# Substitutions in a Minibinder Against a DUF4351 Domain

The target is a DUF4351 domain-containing protein from a Myxococcales bacterium.

Target sequence: MLAETLGNILDERHEKGREEGLQEGEARGIAKGREEGREEGEARGIAKGREEGLLKGLQKGEARGIAKGRVEGALSSLLKLVEMKFGTIGEADKERLAQLDSDQVTRALSRILTANTLADIF

Starting binder sequence: SNFEFVKIALFAIYKLLKNDPELLKRAKEDLGEFIEIAENGDFSEETRELIKELKKAIEAEDIEKVLEILEKLVQ

Predicted starting complex, target first:
Amino acid sequence: MLAETLGNILDERHEKGREEGLQEGEARGIAKGREEGREEGEARGIAKGREEGLLKGLQKGEARGIAKGRVEGALSSLLKLVEMKFGTIGEADKERLAQLDSDQVTRALSRILTANTLADIF
Amino acid sequence: SNFEFVKIALFAIYKLLKNDPELLKRAKEDLGEFIEIAENGDFSEETRELIKELKKAIEAEDIEKVLEILEKLVQ
């Protein structure tokens, strides 16, 4: 049950990250292509900018999605530890936890065994 | 209770390292500190032996061994 729930959350967030990166890259590439294409025909500038934006967006969105997917499972566990030790926490603290990257989550995990307050794990 | 808390933390560490093996090198000190504190817990002899082996594997930066031991600990 817990592993299945964590797996579903991870899959959903990974896919969302890829989709967002793809859209962002295409939009930027089109804009850049039009600016650089002023010297030459508009069609060439749009095609070049679109191709570059799609490639960069695909790479960037996949990297972002993988990075977010890699930490989301651990964040769920960290939140559970925090709630076990300190009780229900506010939305601001939940958002602060949700923004941690892998290195920061590892640091928080190393501190939570001895932490006296939530602030001690940041 | 004490072991359940540590087990959840070990599960988080397992997921982090499985998805980002380079983290073992970057976070070696933090992971070592966690294990030193965790090994003082009230565990079965079998679990305590696994935690000691985990400590050695982290020091050796042996990611395959670290993941193998973590899988046993977090079942």
């Amino acid at each position: 049950m817990l592993a299945e729930t964590l797996g579903n959350i991870l899959d959903e967030r990974h896919e969302k990250g890829r989709e967002e990166g793809l859209q962002e890259g295409e939009a930027r590439g089109i804009a850049k292509g039009r600016e650089e294409g002023r010297e030459e025909g508009e069609a060439r500038g749009i095609a070049k900018g679109r191709e570059e934006g799609l490639l960069k967006g695909l790479q960037k969105g996949e990297a972002r999605g993988i990075a977010k997917g890699r930490v989301e499972g651990a964040l769920s566990s960290l939140l559970k530890l925090v709630e076990m030790k300190f009780g229900t926490i506010g939305e601001a603290d939940k958002e602060r936890l949700a923004q941690l990257d892998s290195d920061q989550v590892t640091r928080a995990l190393s501190r939570i065994l001895t932490a006296n307050t939530l602030a001690d794990i940041f | 209770s004490n072991f359940e808390f540590v087990k959840i933390a070990l599960f988080a560490i397992y997921k982090l390292l499985k998805n980002d093996p380079e983290l073992l090198k970057r976070a070696k000190e933090d992971l070592g500190e966690f294990i030193e504190i965790a090994e003082n817990g009230d565990f079965s002899e079998e679990t305590r032996e696994l935690i000691k082996e985990l400590k050695k594997a982290i020091e050796a930066e042996d990611i395959e061994k670290v993941l193998e031991i973590l899988e046993k600990l977090v079942q």

All structures and effects on binding are computed estimates, untested by experiment.

## 1. A12->Y

The starting binder serves as the template. Its A12, in the first helix, rests against target A74 and L109. Scoring of A12->Y places its predicted binding far below the template's. No reliable bound arrangement emerges, probably because the ring cannot fit where a methyl group sits.

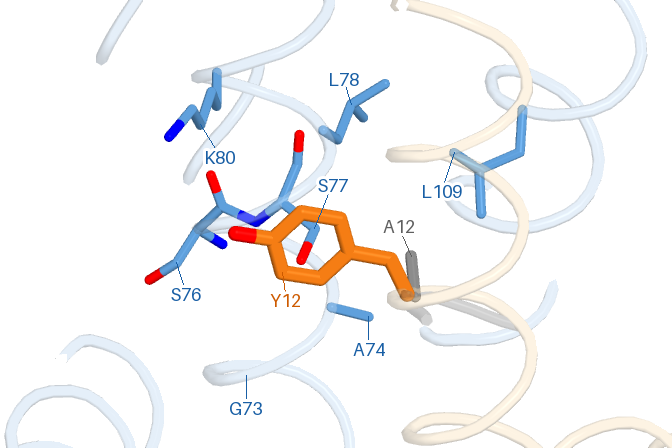
A12->Y near target A74, S77 and L109, with the old side chain gray, the new one orange and target residues blue. Here and below, any dashes link polar atoms that lie close in one sampled model; only those that persist from model to model count as bonds in the text.

## 2. L23->R and F34->D

In the binder's second helix, L23 touches target S102 and D103, while F34 lies against S110 and L113. One would expect this variant to bind much more weakly than the template. Its position on the target is uncertain. Both substitutions put charge in place of nonpolar packing, and either could be responsible.

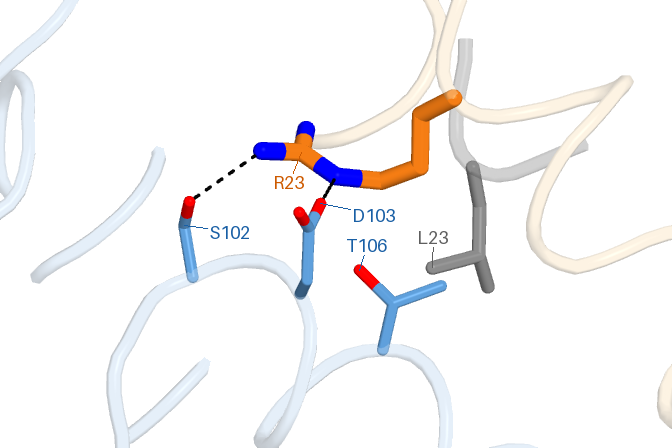
L23->R beside target S102, D103 and T106.

## 3. A12->M and A38->V

Binder A12 meets target A74 and L109, and A38, in the second helix, only grazes L113. Our model estimates that the pair sharply diminishes binding. It finds no convincing complex. Crowding at position 12 is the likelier cause, even with flexible methionine, though this variant cannot separate the two substitutions.

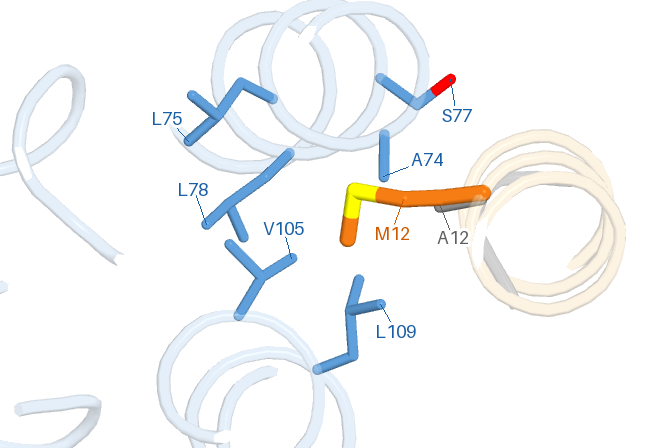
A12->M among target A74, S77, V105 and L109.

## 4. F5->M

Early in the binder's first helix, F5 contacts target L81, M84, K85, I112 and L113. Scoring puts F5->M above the template in predicted binding, so it becomes the new template. M5 keeps L81, K85 and L113, and neighboring binder V6 now reaches L113. A pliable nonpolar chain may let the helix settle better than a rigid ring does.

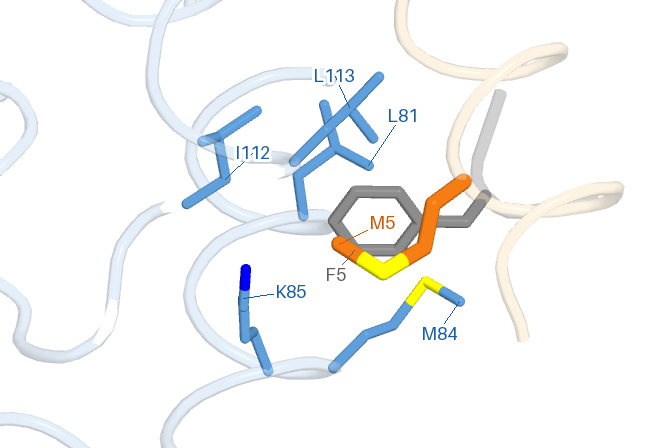
F5->M with target L81, M84, K85, I112 and L113.

## 5. I8->K and A12->G

Binder I8, in the first helix, lies against target S77, K80, L81 and M84, and A12 against A74 and L109. This variant would be expected to bind more weakly than the template. K8 retains isoleucine's partners, but G12 scarcely reaches the target, and binder K15 loses its hydrogen bonds to G73 and S77. Positive charge near target K80 and the missing methyl group could each contribute.

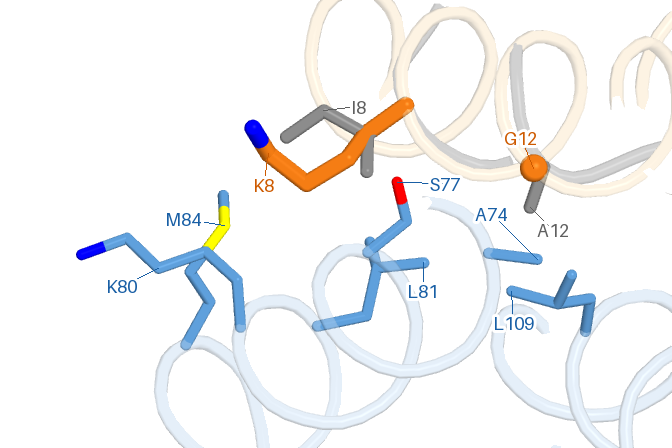
I8->K and A12->G near target A74, S77, K80, L81, M84 and L109.

## 6. A12->K and I37->T

Binder A12 faces target A74 and L109, while I37, in the second helix, covers L113 and T114. The model estimates a large loss of binding. The binder shifts, with K12 meeting target S77, V105 and L109, and T37 keeping only L113. Binder K15 loses its hold on G73 and S77. Lysine plausibly pushes the helix out of place, although the shorter threonine may also cost something.

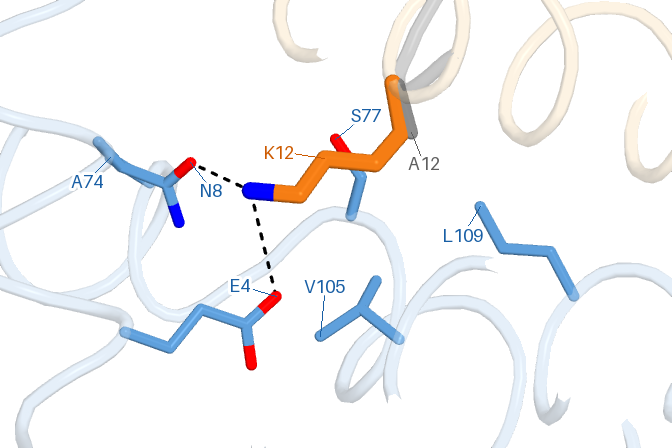
A12->K near target A74, S77, V105 and L109.

## 7. F34->N

Binder F34 lays its ring against target S110 and L113. Scoring places F34->N far below the template in predicted binding. No dependable complex results. Since asparagine is the sole change, position 34 evidently matters, most likely because a small polar amide cannot cover the target leucine as the ring does.

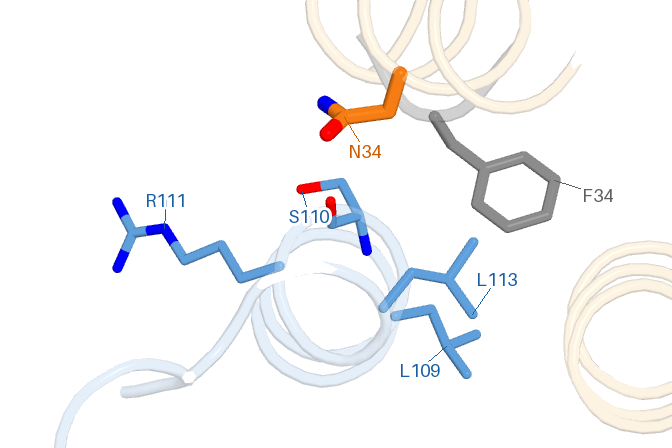
F34->N beside target L109, S110 and L113.

## 8. I13->M and F34->Y

Binder I13, in the first helix, brushes target L109, and F34 contacts S110 and L113. One would expect much weaker binding than the template's. The model cannot place this variant with confidence. Tyrosine preserves the ring, but its hydroxyl may lack room or a partner; methionine could also be at fault.

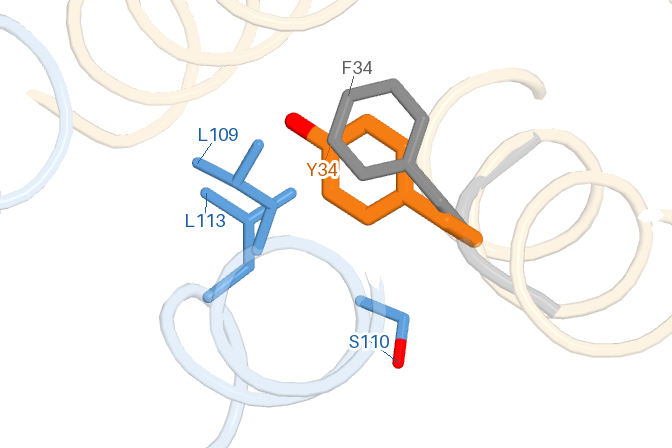
F34->Y beside target L109, S110 and L113.

## 9. A38->V

In the current template, binder A38 has no consistent target contact. Our model estimates that A38->V leaves binding about unchanged, and it is not carried forward. V38 just reaches target L113, and binder M5 picks up M84. Position 38 seems peripheral, which points to A12->M as the damaging substitution in variant 3.

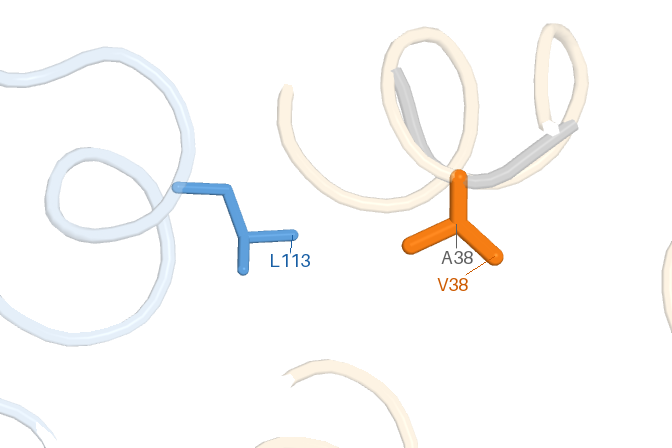
A38->V near target L113.

## 10. A12->Y and L31->Y

Binder A12 sits against target A74 and L109, and L31, in the second helix, against T106. Scoring puts this pair's predicted binding well below the template's. Its bound arrangement is unresolved. A12->Y alone is enough to do this in variant 1, so little can be learned about position 31.

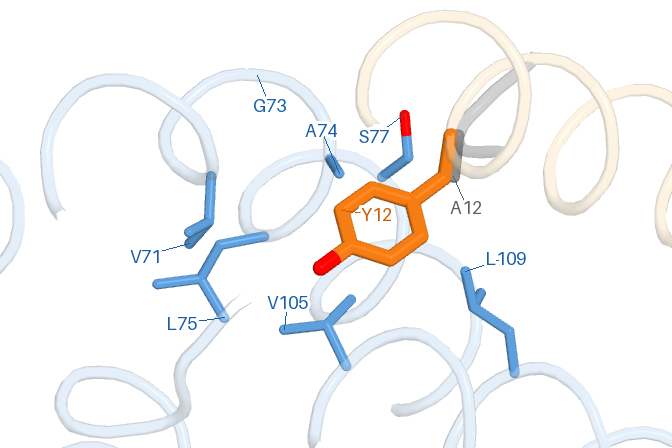
A12->Y among target G73, A74, S77, V105 and L109.

## 11. I8->K

Binder I8 spans target S77, K80, L81 and M84. With this substitution alone, the binder would be expected to hold far more weakly than the template. K8 keeps only L81 and M84, suggesting that a charged chain suits this partly nonpolar patch beside K80 poorly. The contacts do not settle why the loss is milder alongside A12->G in variant 5.

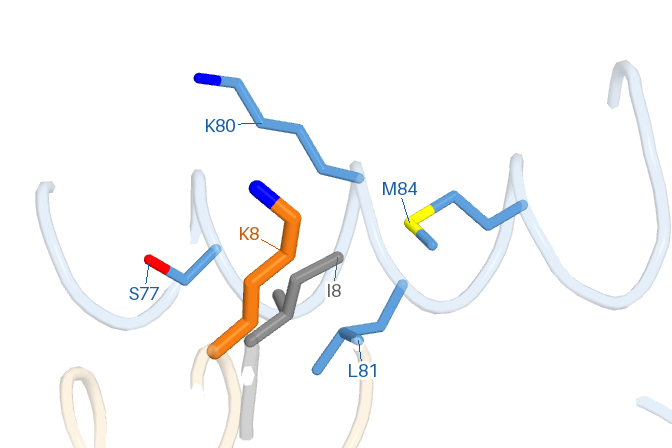
I8->K with target S77, K80, L81 and M84.

## 12. M5->D and F34->Q

Binder M5 touches target L81, K85 and L113, and F34 touches S110 and L113. The model estimates that the pair greatly reduces binding. No credible complex forms. Both substitutions bring polar groups to the surface around target L113, probably sacrificing hydrophobic packing, but their shares cannot be separated.

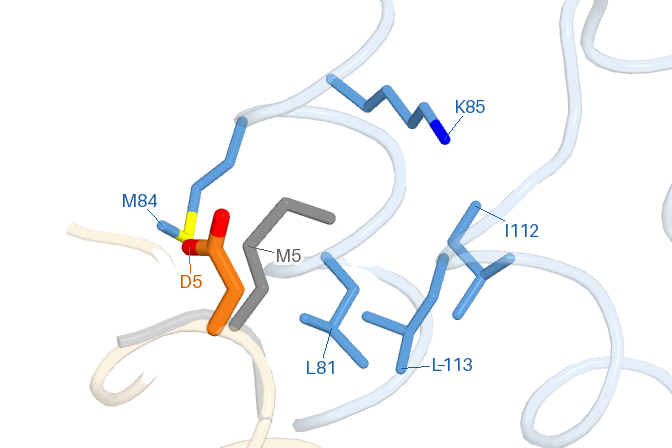
M5->D near target L81, M84, K85 and L113.

## 13. R26->F and E33->Q

In the binder's second helix, R26 forms a salt bridge with target D103, while E33 skims S110. Scoring ranks this variant far beneath the template in predicted binding. F26 hardly meets D103, Q33 has no lasting contact, and binder K15 loses its hydrogen bonds. The broken salt bridge is the most plausible cause, though neither substitution is tested alone.

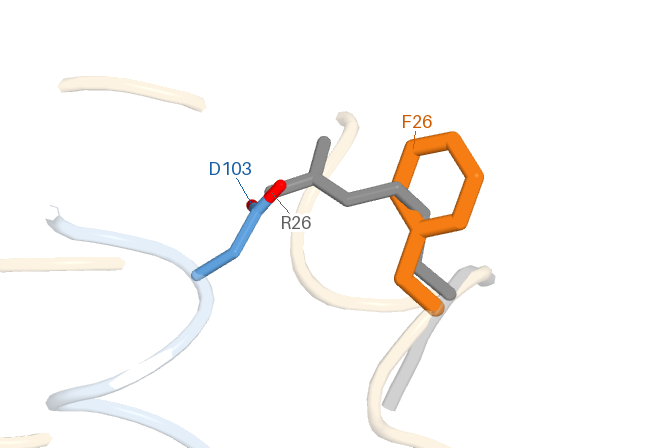
R26->F opposite target D103.

## 14. I13->M and L16->E

Binder I13 grazes target L109, and L16, also in the first helix, nestles among V71, A74, S102 and V105. One would expect this variant to bind far less tightly than the template. M13 packs against L109 and S110, while E16 hydrogen-bonds to S102 but gives up V71 and V105. The binder shifts, and its L23, A27 and D30 lose contacts. Placing a carboxylate in a largely nonpolar hollow probably outweighs the new hydrogen bond.

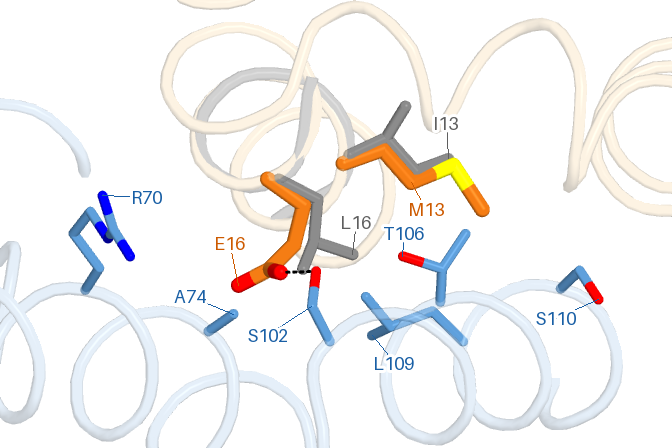
I13->M and L16->E near target A74, S102, L109 and S110.

## 15. L16->M and A27->G

Binder L16 contacts target V71, A74, S102 and V105, and A27, in the second helix, touches T106. Our model estimates a steep fall in binding. M16 preserves leucine's partners, but G27 leaves T106, binder D30 loses its packing against R107, and binder K15 its hydrogen bond to S77. Glycine may loosen the helix, although a poorer methionine fit cannot be excluded.

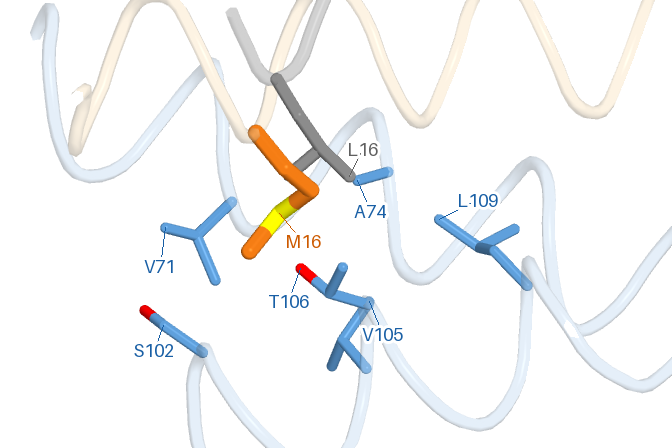
L16->M among target V71, A74, S102 and V105.

## 16. K15->L and I37->K

Binder K15, in the first helix, hydrogen-bonds to target S77 and the G73 backbone, while I37 rests on L113 and T114. Scoring places the pair above the template in predicted binding, and both substitutions are carried forward.

L15 trades the hydrogen bonds for packing against target R70 and G73, and binder K18 also comes against R70. K37 keeps isoleucine's partners and adds hydrogen bonds to T114 and the S110 backbone. Lysine seems suited to this end of the target helix, offering both a hydrocarbon stem and a polar tip. Either substitution could supply the gain, but K15's hydrogen bonds are apparently dispensable here.

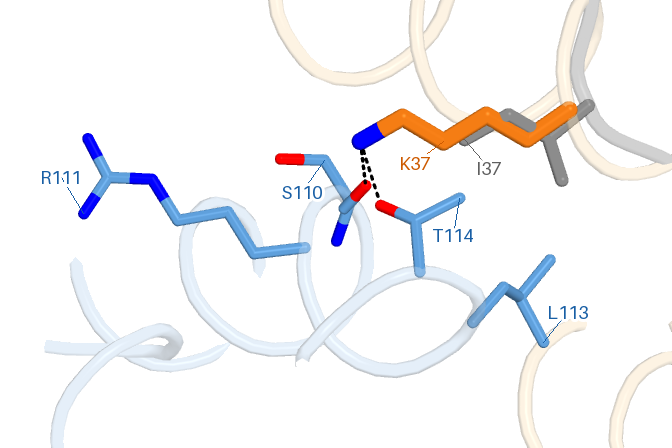
I37->K with target S110, L113 and T114.

## 17. K18->R

Binder K18, in the first helix, lies against target R70 despite their like charges. The K18->R variant would be expected to bind about as tightly as the template, which is retained. R18 keeps that packing and adds a hydrogen bond to R70 through its backbone. The charge opposition remains, perhaps explaining why little changes.

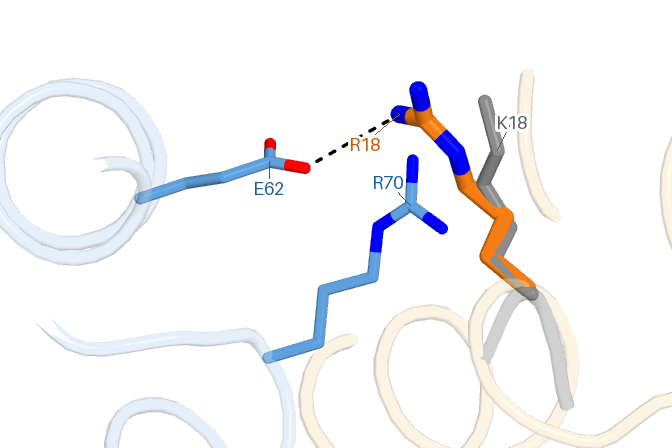
K18->R near target E62 and R70.

## What the predictions favor

The best design combines F5->M, K15->L and I37->K, and is predicted to bind far better than the starting binder, in a confidently modeled complex.

Final binder sequence: SNFEMVKIALFAIYLLLKNDPELLKRAKEDLGEFIEKAENGDFSEETRELIKELKKAIEAEDIEKVLEILEKLVQ

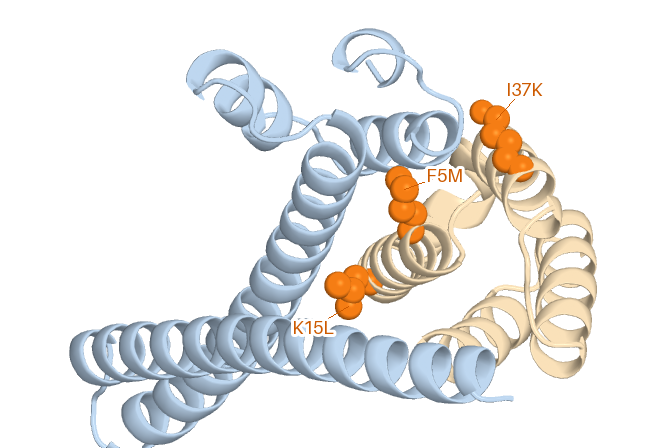
The final complex, with the target pale blue, the binder pale orange and the substituted side chains as orange spheres.

Along the binder's first helix, the predictions favor nonpolar side chains matched to the available space: methionine at 5 against target L81, M84 and K85, isoleucine at 8, little alanine at 12 facing A74 and L109, and leucine at 16 beside V105. Along the second, they favor keeping phenylalanine at 34 against target S110 and L113, with A27 and L31 on T106, although those two are never varied alone.

Charge appears most useful where it has a partner. Binder R26 and D30 form salt bridges with target D103 and R107, and K37, favored together with L15, hydrogen-bonds to S110 and T114. The clearest things to avoid are bulk at 12, lysine at 8 and a small polar residue at 34. Paired substitutions also caution against acidic residues at 5 and 16, glycine at 27 and removal of R26.